# A nanobody against HisH, swap by swap

The nanobody covers a patch of strands and loops, rich in threonine and proline, on bacterial HisH, a subunit of imidazole glycerol phosphate synthase. Every structure and binding effect here comes from computation, not measurement.

Target sequence: MIAIVDYDIGNVGSVLNMLRKVGAQAQITRDPDTLRAADKLVLPGVGAFDEAVANLRRFGLWELLDELVLQARKPILGVCLGAQLMTRSSEEGSQPGFGWLDARIQRFRSTSETPLRVPHMGWNLVTPTRPDIGIFQDVPTPMRFYFVHSYHMVTDDPALALATTPYGQPFVSVLGRDNILAMQYHPEKSHKYGLQIYRNFAERFPSC

Starting nanobody: EVQLVESGGGLVQAGGSLRLSCVASGITLSLNTMAWYRQPPGNERDWVATIVSGLTIYADSVKGRFTVSRDNAKNTLYLQMNSLEPEDTATYYCWDLTNDIWGQGTLVTVSS

Structure prediction before any mutation:
């Protein structure tokens, strides 16, 4: 059973619908006993970084998720804001993230040399950084997903970077290691591409 | 119009070094995800390394021996290959993953 973390932020209904559509048993919950019993976790999110941190702490989920991911080693997928929470920090806010991934969040910068519309919004290419990354197996190519964000993931650790997306300078759109995946886009809004991601998460992740 | 041209291949003894170049035209290398692949004789293409936004990522078989770099002024991607082994014998290709464009390849032969 896959638990979708409900902290009053994120498109939890669409994630549930996608997981059920691929045949997974899934439940939206903030109940600690249900979260501890889950095989895998999904951390969704949209909106403000510090508000998300505040909600997770208010519902008593911050330390619980930290335990379940780091000590119990439960597979977890972070989506959009949920992915950003897995990093150390964000320029959007003043609160620290979970720090599970050695990365940070920076705002897109529009310059005269590289004019950009902010937010980055719409369908865009997601290119794996190396072959045979299991979460991307059987996803139709070229992979395209729906993005809506003004801030993006940055890392200096090449081992964490699983996929990139062109938007001015290319940025890392998927981070991961071990049991932890962070996806900047919305697989739940990405039709056949997103369905295959959720199938791979349910059936294969974190196995090779 | 978009072209990648590899060069610098040749015959080298085991333990030796070579530097491959990939010159791009019609694109700006620093704005794309770029990779090196190699095809050993009679085998499939194997991934060697990827460079994106200053990050370099290597296949386990080449870590510590190979280094990817680029020269933005020359729009050129490099593969520095050190401590070469006979198993490194292959045709080496550069690949623009963003546009799905391959170069023609350059042959590297490592003798015992």

Numbering runs sequentially along each chain, without an antibody scheme. At the start, the binder's CDR2 lies across target T129, P158, T164 and P170, while CDR1 meets T164 and Q169, and CDR3 meets T127. Each step makes one or more swaps in the reference, the best design so far, and is compared with it.

## The CDR loops along the target's T127 to P170 surface

Q: In step 1, which direction does predicted binding move with T50W, V52A, T56Y and L97R?

A: Downward, so the reference stays. In it, binder T50 hydrogen-bonds to the backbone of target T129, and binder V52 rests against target T164 and P170. Tryptophan lacks threonine's hydroxyl and alanine fills less space than valine, so both contacts may suffer. The variant has no reliable pose to check this against.

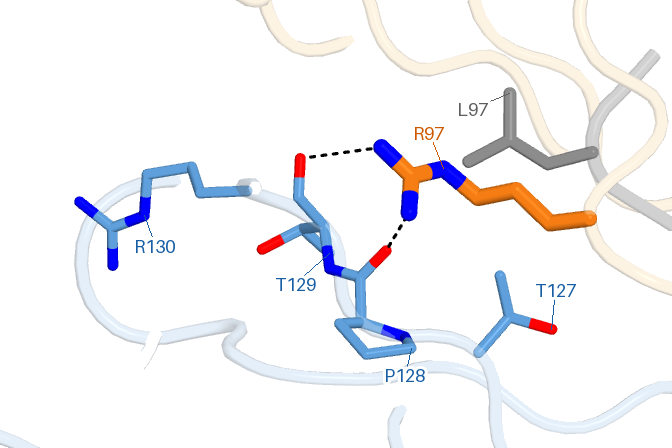
L97R beside target T127, T129 and R130, with the old side chain gray, the new one orange and target residues blue. Only one of the repeated predictions is pictured each time, with dashes for its possible hydrogen bonds; only those that persist from model to model count as bonds in the text.

Q: In step 2, are S30E, S53G, I57V and L97P predicted to impair binding?

A: Yes, and they are dropped. The variant's placement is uncertain, but glycine removes the side chain of binder S53, a residue that hydrogen-bonds to the backbone of target P170. Proline may also distort CDR3 beside target T127. Neither effect is isolated.

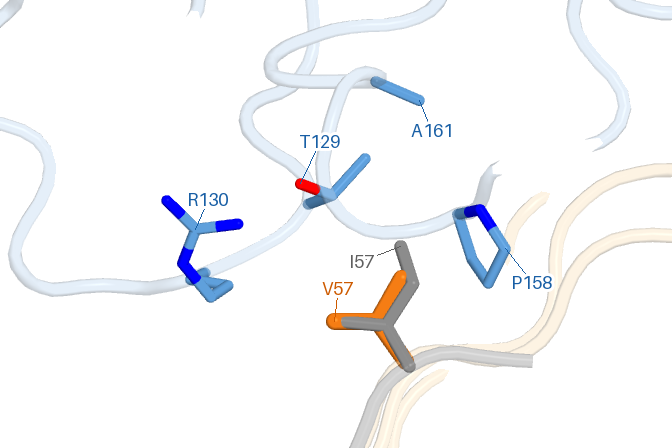
I57V with target T129, R130, P158 and A161.

Q: Is step 3, with L31F, S53D and L55H, expected to enhance or reduce affinity?

A: It is expected to reduce it, and the reference stands. No dependable pose emerges. Aspartate cannot ordinarily donate a side-chain hydrogen bond as serine can, which may matter at target P170. Histidine may also fit less well than binder L55 against target T155, D156 and P158.

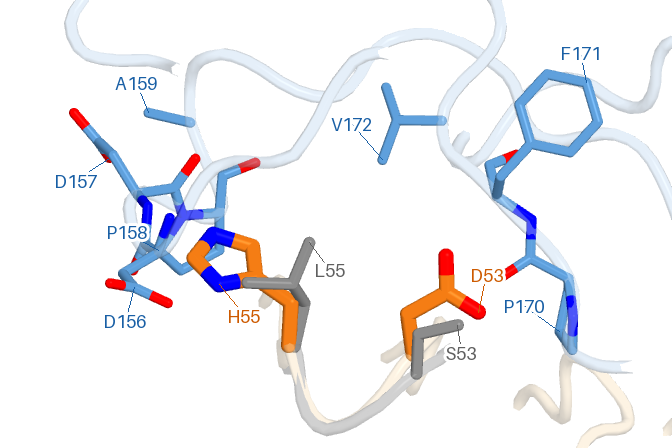
L55H and S53D, laid onto the reference pose, near target D156, P158 and P170.

Q: Up, down or flat: how does L55R alone affect predicted binding in step 4?

A: Down, so leucine stays. Target D156 and D157 might seem natural partners for arginine, yet the variant cannot be placed with confidence. The likely lesson is that this CDR2 position depends on nonpolar packing, for which an opposite charge is no substitute.

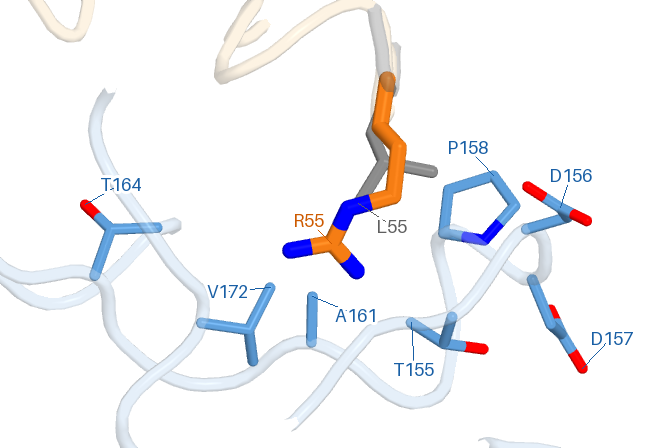
L55R, laid onto the reference pose, near target T155, D156, D157 and P158.

Q: Which way does modelled binding move in step 5, with L31I, V52L and L97N?

A: Downward, and none is kept. In the reference these positions meet target Q169, the T164 and P170 pair, and T127, respectively. The first two swaps preserve nonpolar character but alter shape, while the third adds polarity. Without a trustworthy pose, the cause remains open.

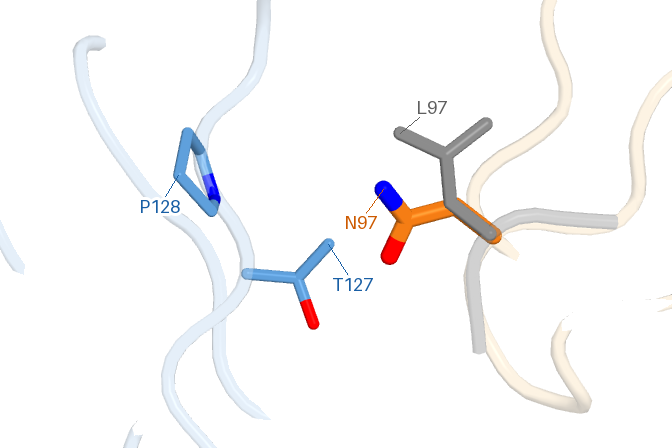
L97N, laid onto the reference pose, beside target T127 and P128.

Q: Does L97A, in step 6, impair predicted binding?

A: No, it improves it greatly, and this variant becomes the reference. Binder L97 in CDR3 presses against target T127, whereas alanine only grazes it. Reduced contact does not itself explain the gain. Perhaps leucine crowds this spot, and a small side chain lets the surrounding interface settle.

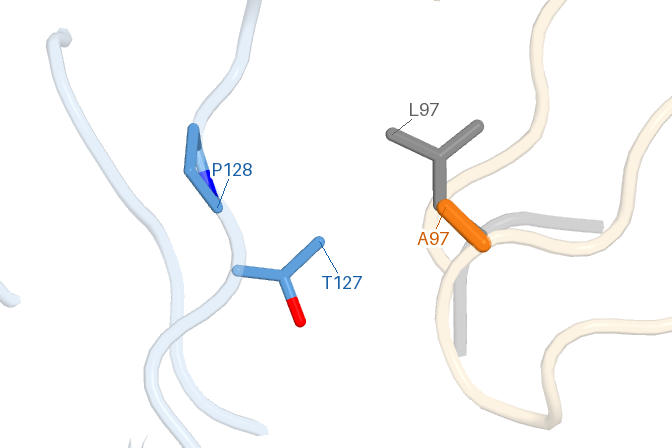
L97A beside target T127 and P128.

## CDR1 and CDR2 facing target T129, P158 and Q169

Q: Are L31Y, T50P, T56P and I57V, in step 7, expected to enhance or reduce affinity?

A: They are expected to reduce it sharply, and are discarded. No convincing pose is found. Proline removes the hydroxyl of binder T50, a hydrogen-bond partner of target T129, and two new prolines could strain the CDR2 backbone.

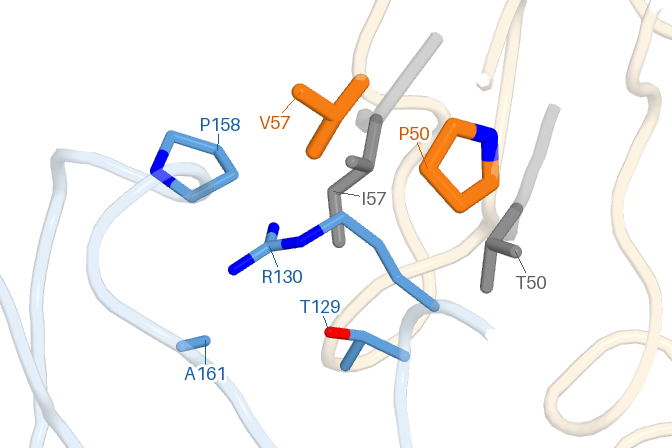
I57V and T50P near target T129, R130 and P158.

Q: Up, down or flat: what does T56F do to computed binding in step 8?

A: Flat, so the reference is unchanged. Binder T56 only brushes target P158, and phenylalanine does no more. This CDR2 side chain seems to sit mostly outside the interface, where a large ring fits but adds little.

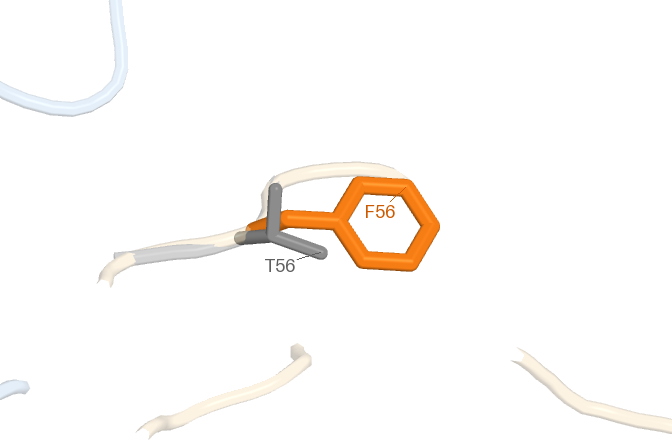
T56F, with no target residue close enough to be drawn.

Q: Which direction does predicted binding take with L31D, T50H and V52M in step 9?

A: Steeply downward, and the reference holds. The variant's position is unresolved. Aspartate puts a charge where binder L31 leans on target Q169, and histidine may not reproduce threonine's hydrogen bond to the target T129 backbone. The longer methionine could contribute too.

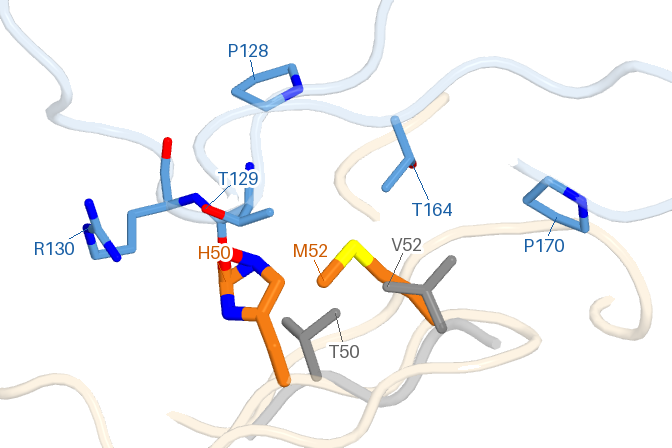
V52M and T50H near target T129, T164 and P170.

Q: In step 10, does I57V by itself impair modelled binding?

A: No, it is left about intact, though the reference keeps isoleucine. Binder I57 sits against target T129 and P158, while the shorter valine only skims them and R130. That packing appears dispensable, so I57V alone is unlikely to explain steps 2 and 7.

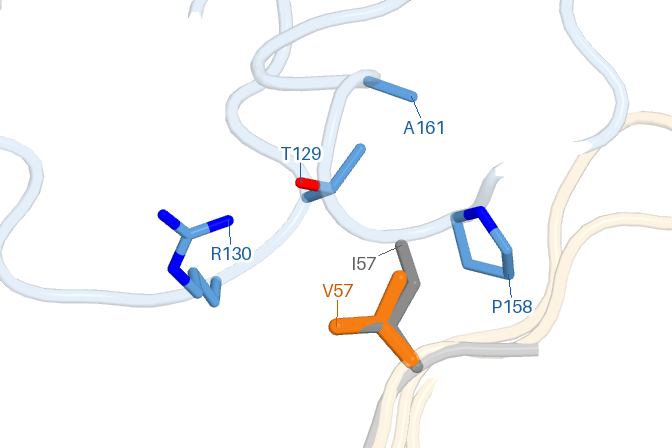
I57V beside target T129, R130, P158 and A161.

Q: Should L31K, N32W, T33N and I57W, in step 11, enhance or reduce affinity?

A: The prediction is a large reduction, so all are dropped. In the reference, binder T33 hydrogen-bonds to target T164 and lies against T127. Asparagine may upset that geometry, and the tryptophans may be too bulky, but there is no reliable pose to confirm either idea.

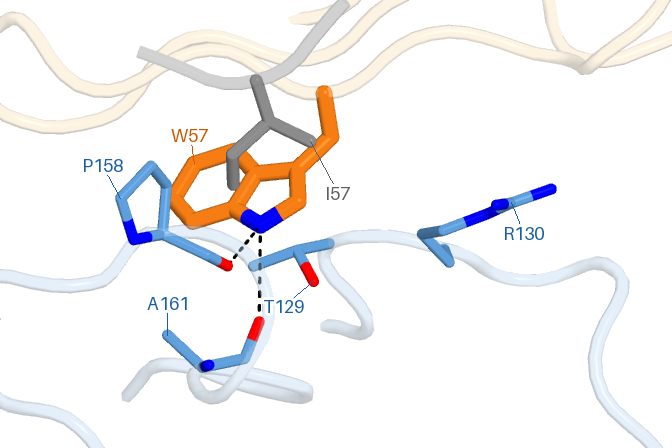
I57W near target T129, R130, P158 and A161.

Q: Up, down or flat: where do L31N, T33V, L55T and T56V send predicted binding in step 12?

A: Far down, leaving the reference in place. The variant has no well-defined pose. Valine mimics the shape of binder T33 but has no hydroxyl to offer target T164. Both leucines also give way to polar residues, plausibly weakening the packing at target Q169 and around D156.

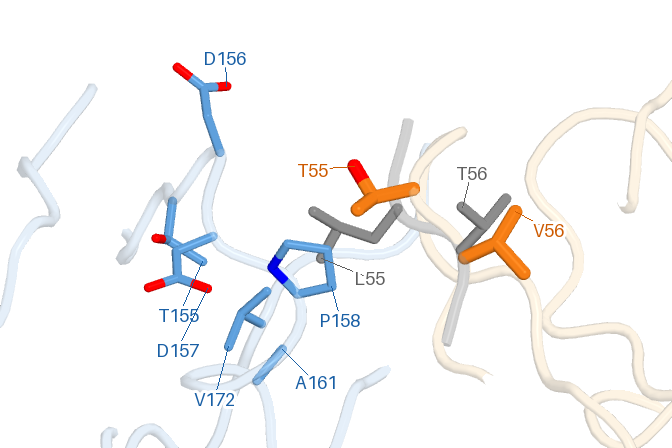
L55T and T56V, laid onto the reference pose, near target T155, D156 and P158.

## CDR2 between target D156 and V172

Q: Which direction does computed binding move with V52F, S53N and T56V in step 13?

A: Upward, and all three enter the reference. Where binder V52 meets target T164 and P170, F52 spreads over T129, A161, T164 and V172. Binder N53 keeps the hydrogen bond to the target P170 backbone, and binder V56 stays peripheral. Packing is lost between binder T33 and target T127, and between binder L55 and target P158. The ring's broader coverage plausibly outweighs those losses, although no variant tests it alone.

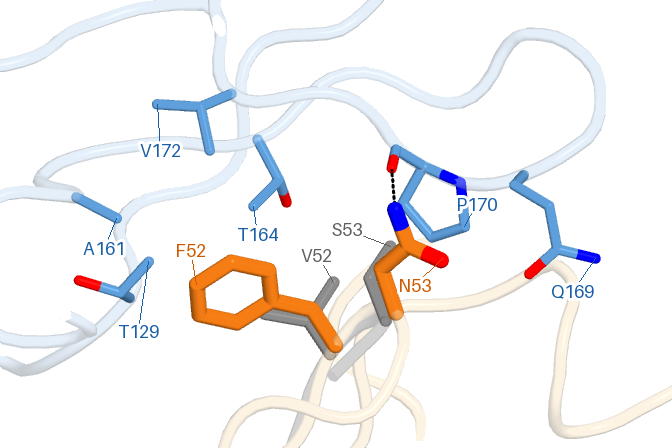
V52F and S53N with target T129, A161, T164, P170 and V172.

Q: Are F52I, N53D and A97N, in step 14, predicted to impair binding?

A: Yes, severely, and the reference stays. No credible pose remains. The swaps remove the ring lying over target A161 and V172, replace a hydrogen-bond donor with an acid at target P170, and enlarge the residue facing target T127. Any of these could matter.

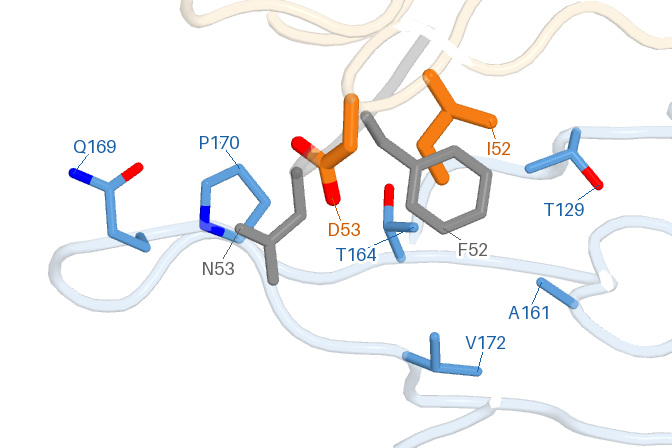
F52I and N53D with target A161, T164, P170 and V172.

Q: Is L55M, in step 15, expected to be affinity-enhancing or affinity-reducing?

A: It is expected to be neither, so it is not adopted here. Binder L55 now rests only on target D156, while methionine reaches T155, D156, D157 and P158. A flexible nonpolar chain is evidently tolerated, but wider contact does not guarantee a better design.

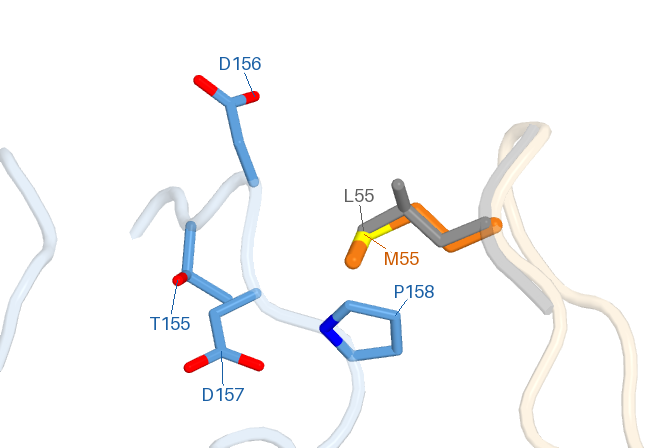
L55M beside target T155, D156, D157 and P158.

## CDR1 and CDR3 alongside CDR2

Q: Up, down or flat: how do S30I, G54T, L55M and D100Y affect predicted binding in step 16?

A: Up, and all four join the reference. Binder I30 settles against target Q169, which serine hardly reaches. In CDR3, Y100 lies on target T141 and P142, where aspartate makes no steady contact, and aromatic rings often pack well on proline. Binder M55 covers target T155, D156 and P158, while binder T54, like glycine, has no lasting partner. Binder T33 regains target T127, and binder F52 picks up target P170. Since L55M alone is neutral, the new packing by I30 and Y100 is a plausible, unproven source of the gain.

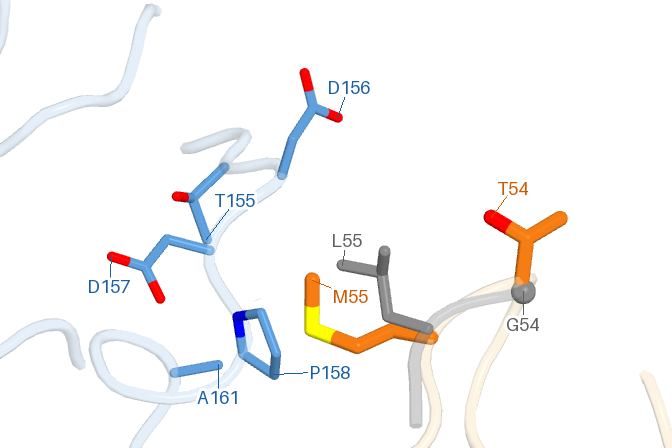
L55M and G54T near target T155, D156, P158 and A161.

Q: Which way does modelled binding go with I30L, F52G and Y100G in step 17?

A: Sharply downward, so the reference is retained. Glycines strip away the rings that cover target T164 and V172 at one site and T141 and P142 at another, and may loosen both loops. That could explain why the variant finds no clear pose.

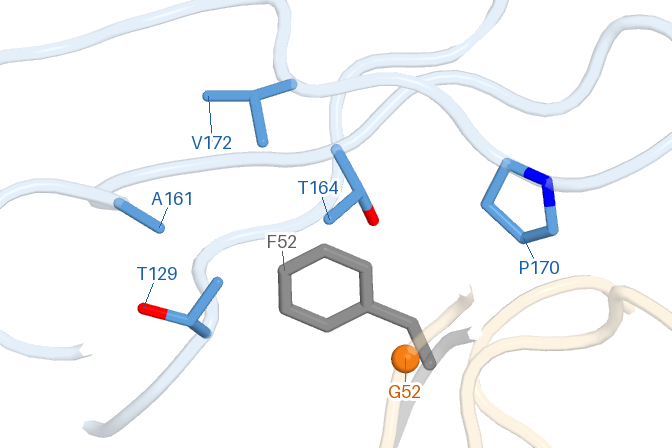
F52G, laid onto the reference pose, near target A161, T164, P170 and V172.

Q: In step 18, do L31R, N53F, I57D and T98D impair predicted binding?

A: Yes, heavily, and none is kept. Charges arrive where binder L31 meets target G168 and Q169, binder I57 meets target T129 and P158, and binder T98 meets target P166. Phenylalanine also removes the amide beside target P170. Burying unpaired charges is a likely cost, though the variant's pose is too uncertain to tell.

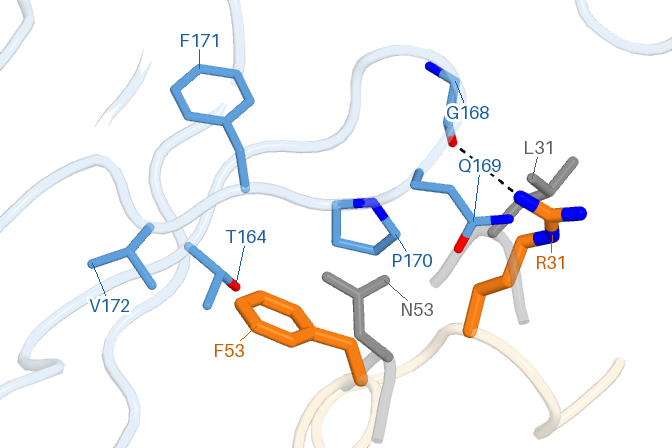
L31R and N53F near target G168, Q169 and P170.

## The whole interface

The best design is the one from step 16, predicted to bind far better than the start. It carries S30I, V52F, S53N, G54T, L55M, T56V, L97A and D100Y.

Final nanobody: EVQLVESGGGLVQAGGSLRLSCVASGITLILNTMAWYRQPPGNERDWVATIFNTMVIYADSVKGRFTVSRDNAKNTLYLQMNSLEPEDTATYYCWDATNYIWGQGTLVTVSS

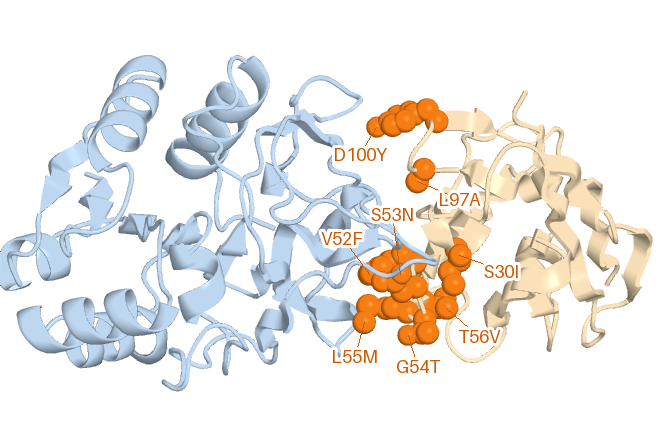
The final complex, with the target pale blue, the binder pale orange and side chains that differ from the start as orange spheres.

The predictions favor uncharged packing around a few hydrogen bonds. CDR2 carries much of the interface, with an aromatic F52 over target A161, T164, P170 and V172, leucine or methionine at 55, and isoleucine or valine at 57. Small polar binder residues supply the hydrogen bonds: T33 to target T164, T50 to the target T129 backbone, and serine or asparagine at 53 to the target P170 backbone.

Around these, the favored binder has nonpolar I30 and L31 at target Q169, T98 at target P166 and an aromatic Y100 at target T141 and P142. Its framework W47, never varied, rests on target R130 and P131. Alanine at binder position 97 gives the only gain traced to a single swap, while position 56 accepts threonine, valine or phenylalanine.

The predictions disfavor arginine at binder position 55. Less certainly, because those swaps come in groups, they also argue against charges at other packing positions, prolines in the binding loops, and removal of the aromatic rings or hydrogen-bond donors.